Side-chain swaps in a minibinder for a cupin domain protein

A tryptophan sat on a loop of the target, a cupin domain-containing protein from Gammaproteobacteria, beside a histidine and a phenylalanine. A 94-residue helical minibinder was modelled against this aromatic patch and a nearby helical stretch. All structures and binding outcomes here were computed, and none was measured in an experiment.

Target sequence: MKQKSMFETFAVLKPNLGVDAVDVSPTLYAELDKHYNKFNQHVLVSAHTFSQDWQVWEKHPAGDEIVMLLSGCCELVIRQASGEETQSLTSIGDFAIVPQNLWHTARTSTATQLLFITPGENTQNCDLDQA

Starting binder: MKKVDLKKLLKALRKAAEEGAKDMENQDELLAKVDEMLDSLLDFLLEIRKEISPEEFREKVFRSAKGTIDAFFKFNGSKEDWKALIKALEEELK

Co-folded model of the target and the binder:
Amino acid sequence: MKQKSMFETFAVLKPNLGVDAVDVSPTLYAELDKHYNKFNQHVLVSAHTFSQDWQVWEKHPAGDEIVMLLSGCCELVIRQASGEETQSLTSIGDFAIVPQNLWHTARTSTATQLLFITPGENTQNCDLDQA
Amino acid sequence: MKKVDLKKLLKALRKAAEEGAKDMENQDELLAKVDEMLDSLLDFLLEIRKEISPEEFREKVFRSAKGTIDAFFKFNGSKEDWKALIKALEEELK
Repeated sequence: MKQKSMFETFAVLKPNLGVDAVDVSPTLYAELDKHYNKFNQHVLVSAHTFSQDWQVWEKHPAGDEIVMLLSGCCELVIRQASGEETQSLTSIGDFAIVPQNLWHTARTSTATQLLFITPGENTQNCDLDQA
Repeated sequence: MKKVDLKKLLKALRKAAEEGAKDMENQDELLAKVDEMLDSLLDFLLEIRKEISPEEFREKVFRSAKGTIDAFFKFNGSKEDWKALIKALEEELK
């Protein structure tokens, strides 16, 4: 019996509370958009590894996102009306809630793994210098 | 009524990636990953082209390519690469 890894297989939480497992591929997000009606009312559970600052700002217009530390450490930077808020994720299980429609990015100098629980409809990216 | 030339599009995206990566220390590694991404994107777009009308296909090409590029460059490459590919995508599909 082979156990699934969130790094190789993502989970899609559907509006009916069913869960689909979807294998990661370079075109996964295009496949999700096609198969799940532009990801309307769906939530993606995914895990990613990175070892340097993200190269873009990201936001999720459809709802709040949970970002949880699985390994390493990072700073999660969220743009607020009052300026940038930085939350340090340093212990396994530390998490942050990224409010709906707020630009965010992550910074690190070490290998870091995060779990994301994301309402992915209409997710947007922009240049670090423009958001 | 414009048809989408997928090979021309992917070639323009690849050229943009090469321009954006020209100053990077590990340029070859990044471009190899970009090639894998673009190959997968082409396969996906060719698969769906038979399922939908030419008008629907043009719109789907933009959404699919943009989503794939955004996901790739969140963790890979530089902001210059991301910007170059998005600009090339917009130019080819305007």

The binder's second helix lay along target Pro26 to Lys34, its third reached that tryptophan, Trp54, and its fourth met the target's C-terminal end. Each design swapped binder residues in the reference, meaning the best design so far, initially the starting binder.

The first design, p.Asp81Ala, left predicted affinity about unchanged and was not kept. Neither side chain held a steady target contact from this spot on helix 4. Binder Phe75 gained a contact with target Phe116, to no evident benefit.

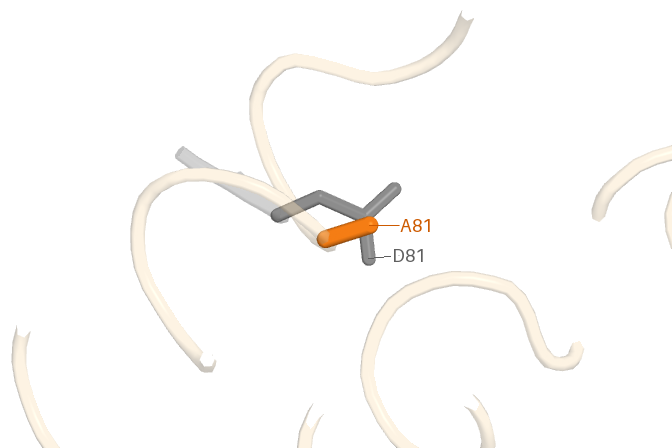
The p.Asp81Ala swap, with the old side chain gray and the new one orange; target residues, blue in close-ups, were too distant to draw. These views use one predicted model apiece and draw its polar contacts as dashes; the text counts only contacts that most of the models share.

With p.Lys60Asp, predicted binding rose, and this design became the reference. On helix 3, lysine had only grazed target Asp33, whereas aspartate formed a salt bridge with target Lys34, which lost its bridge to binder Glu51. An acid probably suited this spot better than another positive charge near Lys34.

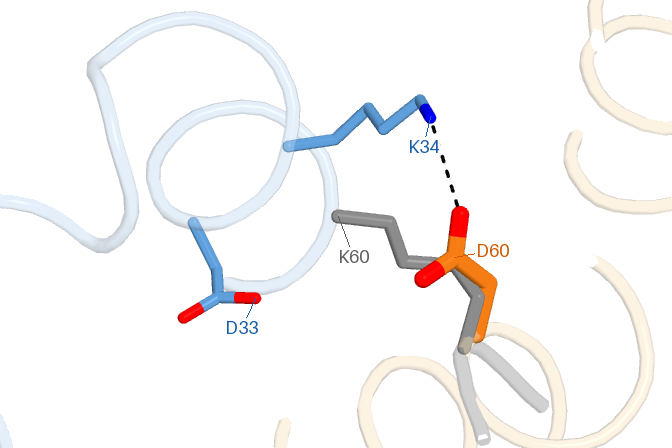
The p.Lys60Asp swap beside target Asp33 and Lys34.

Swapping in p.Phe44His and p.Phe75Ile made a far weaker predicted binder. On helix 2, Phe44 had rested against target Thr27, Ala30, Glu31 and Lys34, and histidine lost Lys34. On helix 3, Phe75 had spanned target His48, Phe50 and Trp54, while isoleucine reached only Phe50. Either loss of packing, or both, could have been responsible.

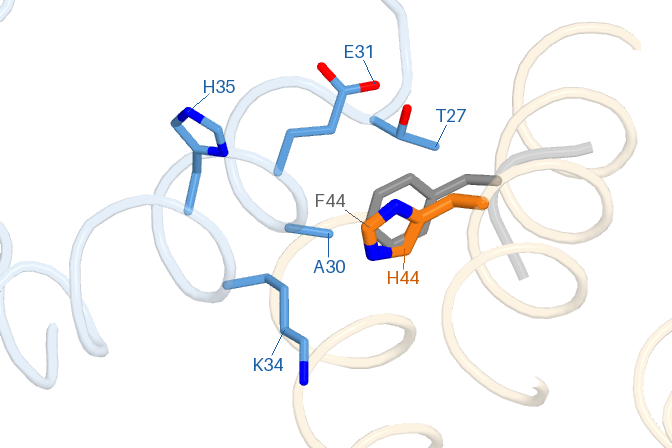
The p.Phe44His swap with target Thr27, Ala30, Glu31, Lys34 and His35.

The swap p.Glu56Leu seemed to hurt modelled binding badly. The glutamate, on helix 3, had no stable target partner, yet the variant could not be placed reliably on the target. The contacts did not explain this result.

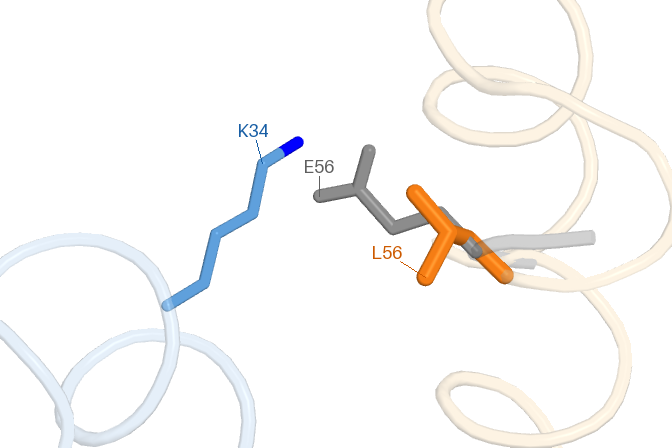
The p.Glu56Leu swap near target Lys34.

Next came p.Phe44Ile, which greatly harmed predicted binding and left no trustworthy model of the complex. Isoleucine is hydrophobic too, so the broad, flat shape of phenylalanine may have been what suited the target surface from Thr27 to Lys34.

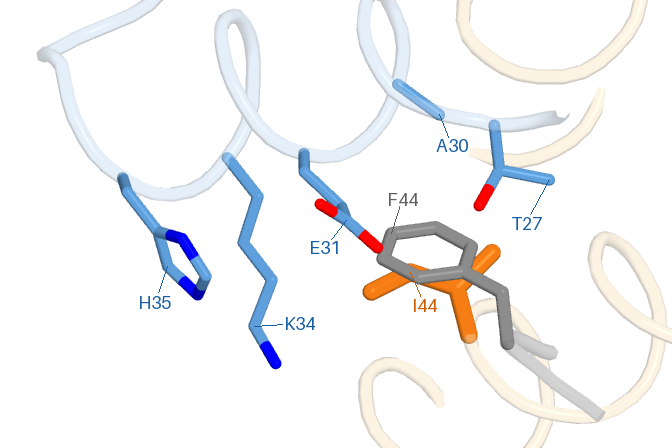
The p.Phe44Ile swap with target Thr27, Ala30, Glu31, Lys34 and His35.

Carrying p.Asp70Tyr, the binder was predicted to bind less readily. The tyrosine, on helix 3, kept aspartate's contact with target Asn125 and added Val56. Binder Lys74 gained a backbone hydrogen bond to target Gln55 but stopped packing against Glu58, so the bulky ring may have disturbed its neighbour.

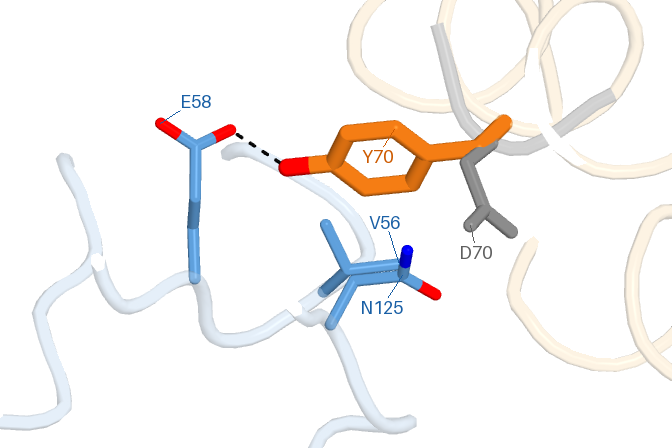
The p.Asp70Tyr swap among target Val56, Glu58 and Asn125.

Together, p.Phe44Asn and p.Phe73Leu lowered predicted affinity sharply, and the binder's placement became uncertain. Phe73, on helix 3, had only brushed target Gln55. Losing the well-packed ring at position 44 was the likelier cause, in line with the earlier swaps there, though this design could not separate the two.

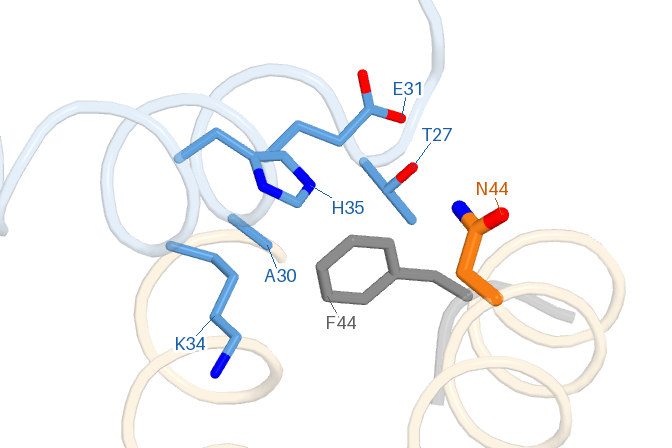
The p.Phe44Asn swap, laid onto the earlier design's pose, with target Thr27, Ala30, Glu31, Lys34 and His35.

Given p.Ser78Gln, computed binding stayed about level, and the reference stood. In the loop between binder helices 3 and 4, serine and the longer glutamine both merely skimmed target Gln55.

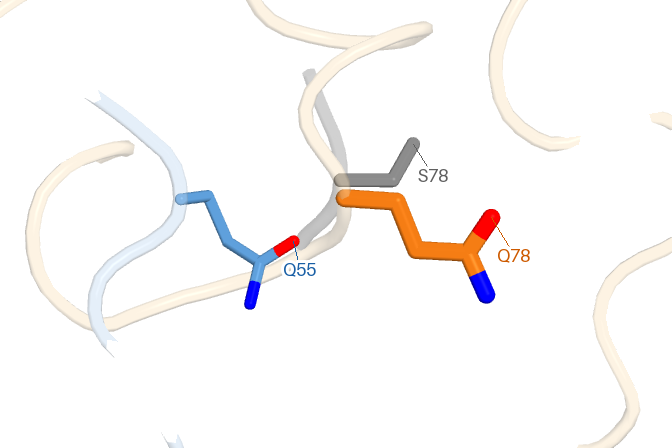
The p.Ser78Gln swap beside target Gln55.

Introducing p.Gly67Ile gave a stronger predicted binder, which became the reference, with Asp60 retained. Glycine, on helix 3, had scarcely reached target Tyr29. Isoleucine nestled against Tyr29, Ala30 and Asp33, and binder Arg63 gained packing with that same aspartate. The branched hydrophobic side chain probably filled a gap against the target helix, and isoleucine also tends to support a helix better than glycine does.

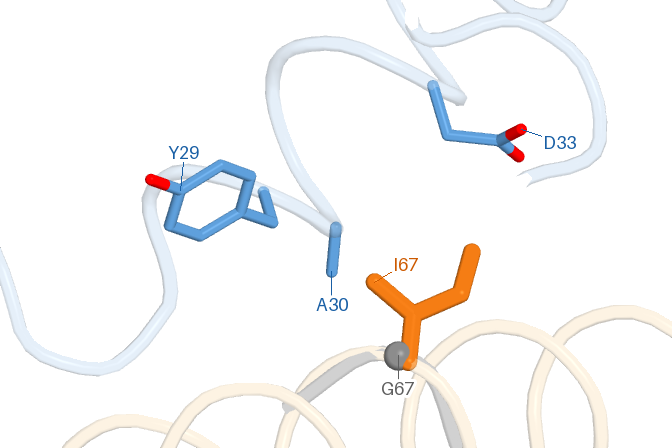
The p.Gly67Ile swap facing target Tyr29, Ala30 and Asp33.

The neighbouring swap, p.Thr68Met, appeared to hurt binding in the prediction. Methionine kept threonine's contact with target Thr27 and added Ala30, but binder Leu41 lost its hold on the former and Ile67 on the latter. The longer side chain may have competed for surface that was already covered.

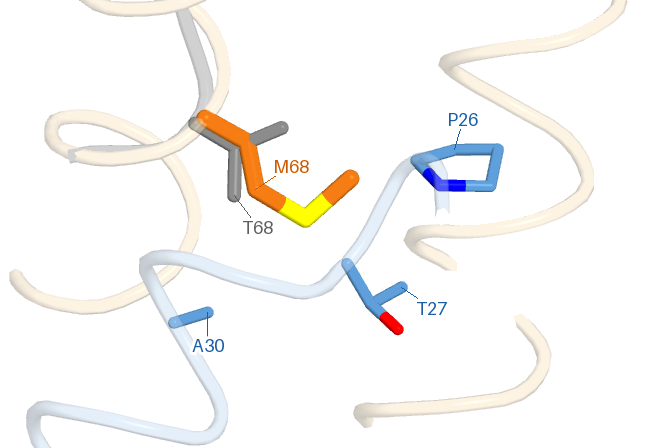
The p.Thr68Met swap with target Pro26, Thr27 and Ala30.

Then came p.Met37Lys with p.Ile67Phe, which cut predicted binding severely and yielded no dependable arrangement of the complex. Met37, on helix 2, had lightly touched target Pro26. A charge there may have been unwelcome, or phenylalanine too large for isoleucine's space against the target helix, but neither swap was tested alone.

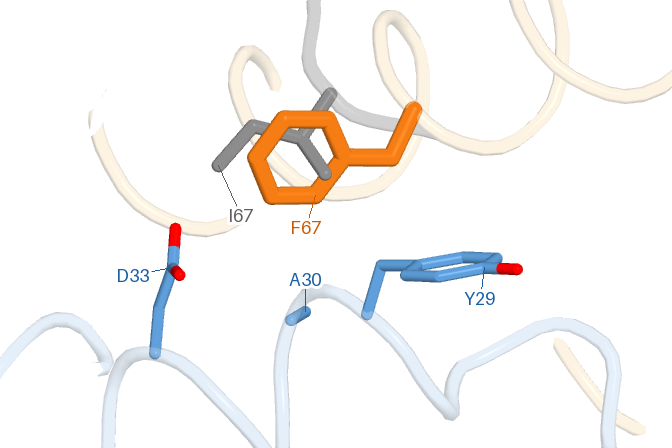
The p.Ile67Phe swap facing target Tyr29, Ala30 and Asp33.

With p.Thr68Asn, the binder was expected to bind less readily. Asparagine hydrogen-bonded to the backbone of target Pro26 and touched Thr27 and Ala30, yet binder Leu41 and Ile67 lost the same contacts as with methionine. That a polar and a hydrophobic replacement both did this suggested that threonine's compact shape mattered.

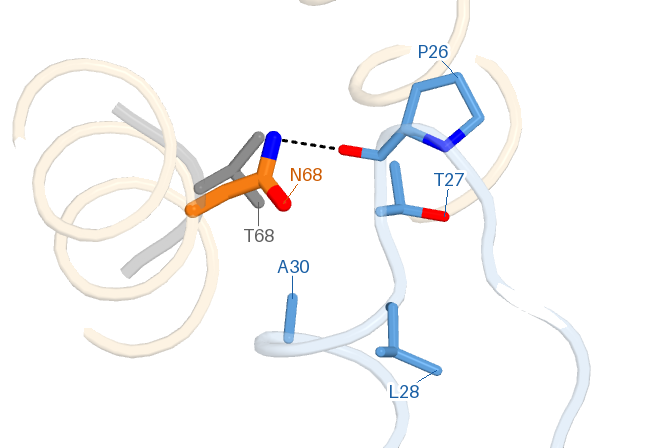
The p.Thr68Asn swap with target Pro26, Thr27, Leu28 and Ala30.

The pair p.Ile52Ser and p.Trp82Tyr raised predicted affinity, and both joined Asp60 and Ile67 in the reference. Loop position 52 only grazed target Lys34 before and after. On helix 4, tyrosine kept tryptophan's contacts with target Val56, Cys126 and Asp127 but gave up Asn125. Binder Lys74 and Lys79 gained backbone hydrogen bonds with target Gln55, and Lys74 also met target Val56, while binder Lys83 lost its salt bridge to target Asp127. The smaller ring may have let the binder settle against the target's Gln55 loop, though neither swap could be credited alone.

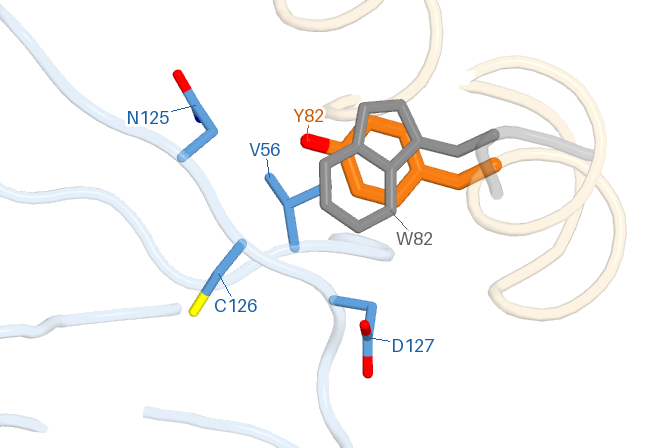
The p.Trp82Tyr swap among target Val56, Asn125, Cys126 and Asp127.

Modelled binding held roughly steady with p.Ala71Met, so alanine stayed. Both side chains leaned on target Tyr29 from helix 3, and the extra length found no new partner.

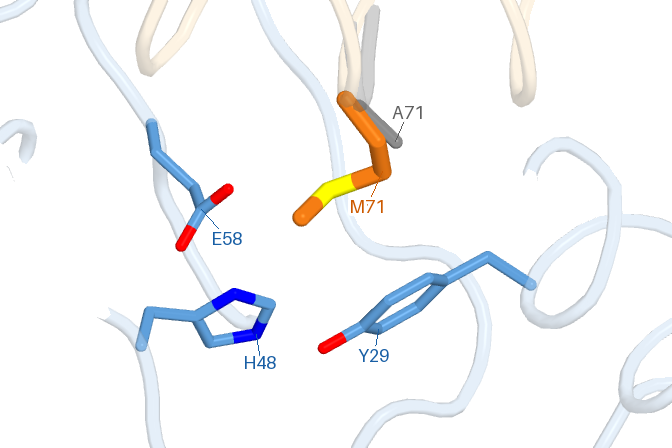
The p.Ala71Met swap near target Tyr29, His48 and Glu58.

Swapping in p.Arg63Lys left an about equally good predicted binder, and arginine was retained. On helix 3, both formed a salt bridge with target Asp33 while sitting near the like charge of target Lys38. The positive charge seemed to matter more than the group carrying it.

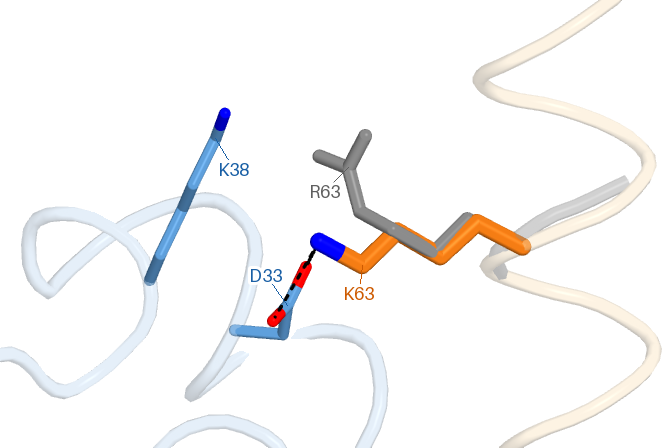
The p.Arg63Lys swap beside target Asp33 and Lys38.

The swap p.Ala32Lys seemed not to matter for computed binding and was not carried forward. This helix 2 position made no lasting target contact with either side chain.

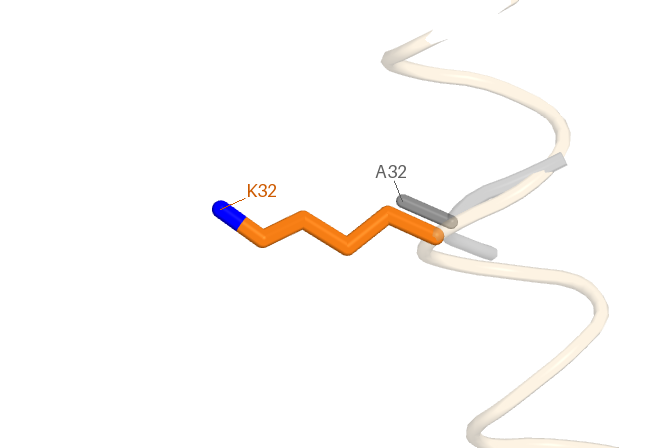
The p.Ala32Lys swap, with no target residue near enough to draw.

Then there was p.Phe75Tyr, which left predicted binding much the same and the reference unchanged. Tyrosine preserved the packing against target His48, Phe50 and Trp54 and the backbone hydrogen bond to Gln52. The aromatic patch apparently tolerated the added hydroxyl without rewarding it.

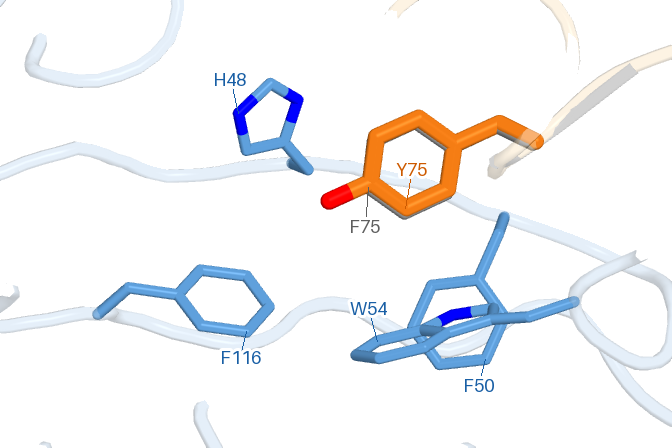
The p.Phe75Tyr swap among target His48, Phe50, Trp54 and Phe116.

The best design overall carried p.Ile52Ser, p.Lys60Asp, p.Gly67Ile and p.Trp82Tyr. It ranked far above the starting binder in predicted binding, with a confidently modelled interface.

Final binder: MKKVDLKKLLKALRKAAEEGAKDMENQDELLAKVDEMLDSLLDFLLEIRKESSPEEFREDVFRSAKITIDAFFKFNGSKEDYKALIKALEEELK

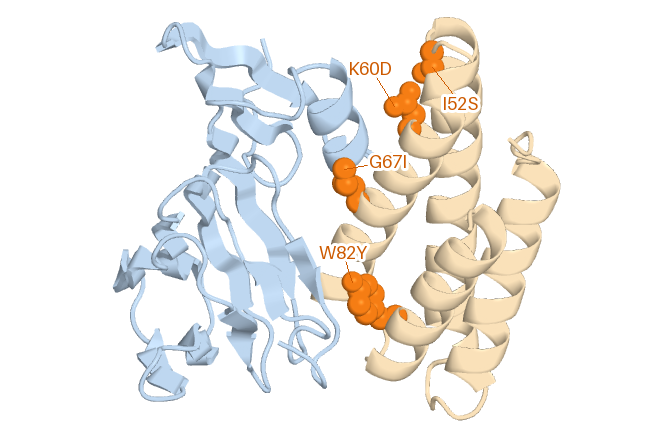
The final complex, target pale blue and binder pale orange, with side chains that differ from the start as orange spheres.

Along the target's helical stretch, the predictions favored close, well-sized packing: phenylalanine at binder position 44, isoleucine at 67 and a compact threonine at 68. They also favored complementary charges, with an acid at 60 for target Lys34 and either arginine or lysine at 63 for target Asp33. Around target Trp54, the best models placed phenylalanine or tyrosine at binder position 75 and paired binder Lys74 with target Glu58. Binder Tyr82, favored in combination with Ser52, covered target Val56, Cys126 and Asp127, while binder Lys79 and Lys83 bridged to target Asp129.

The predictions argued against replacing binder Phe44, putting tyrosine at 70 or leucine at 56, and lengthening the side chain at 68. Isoleucine at 75, phenylalanine at 67 and lysine at 37 were suspect too, though seen only in paired swaps. On this target, the models favored filling open space while leaving neighbouring side chains their packing.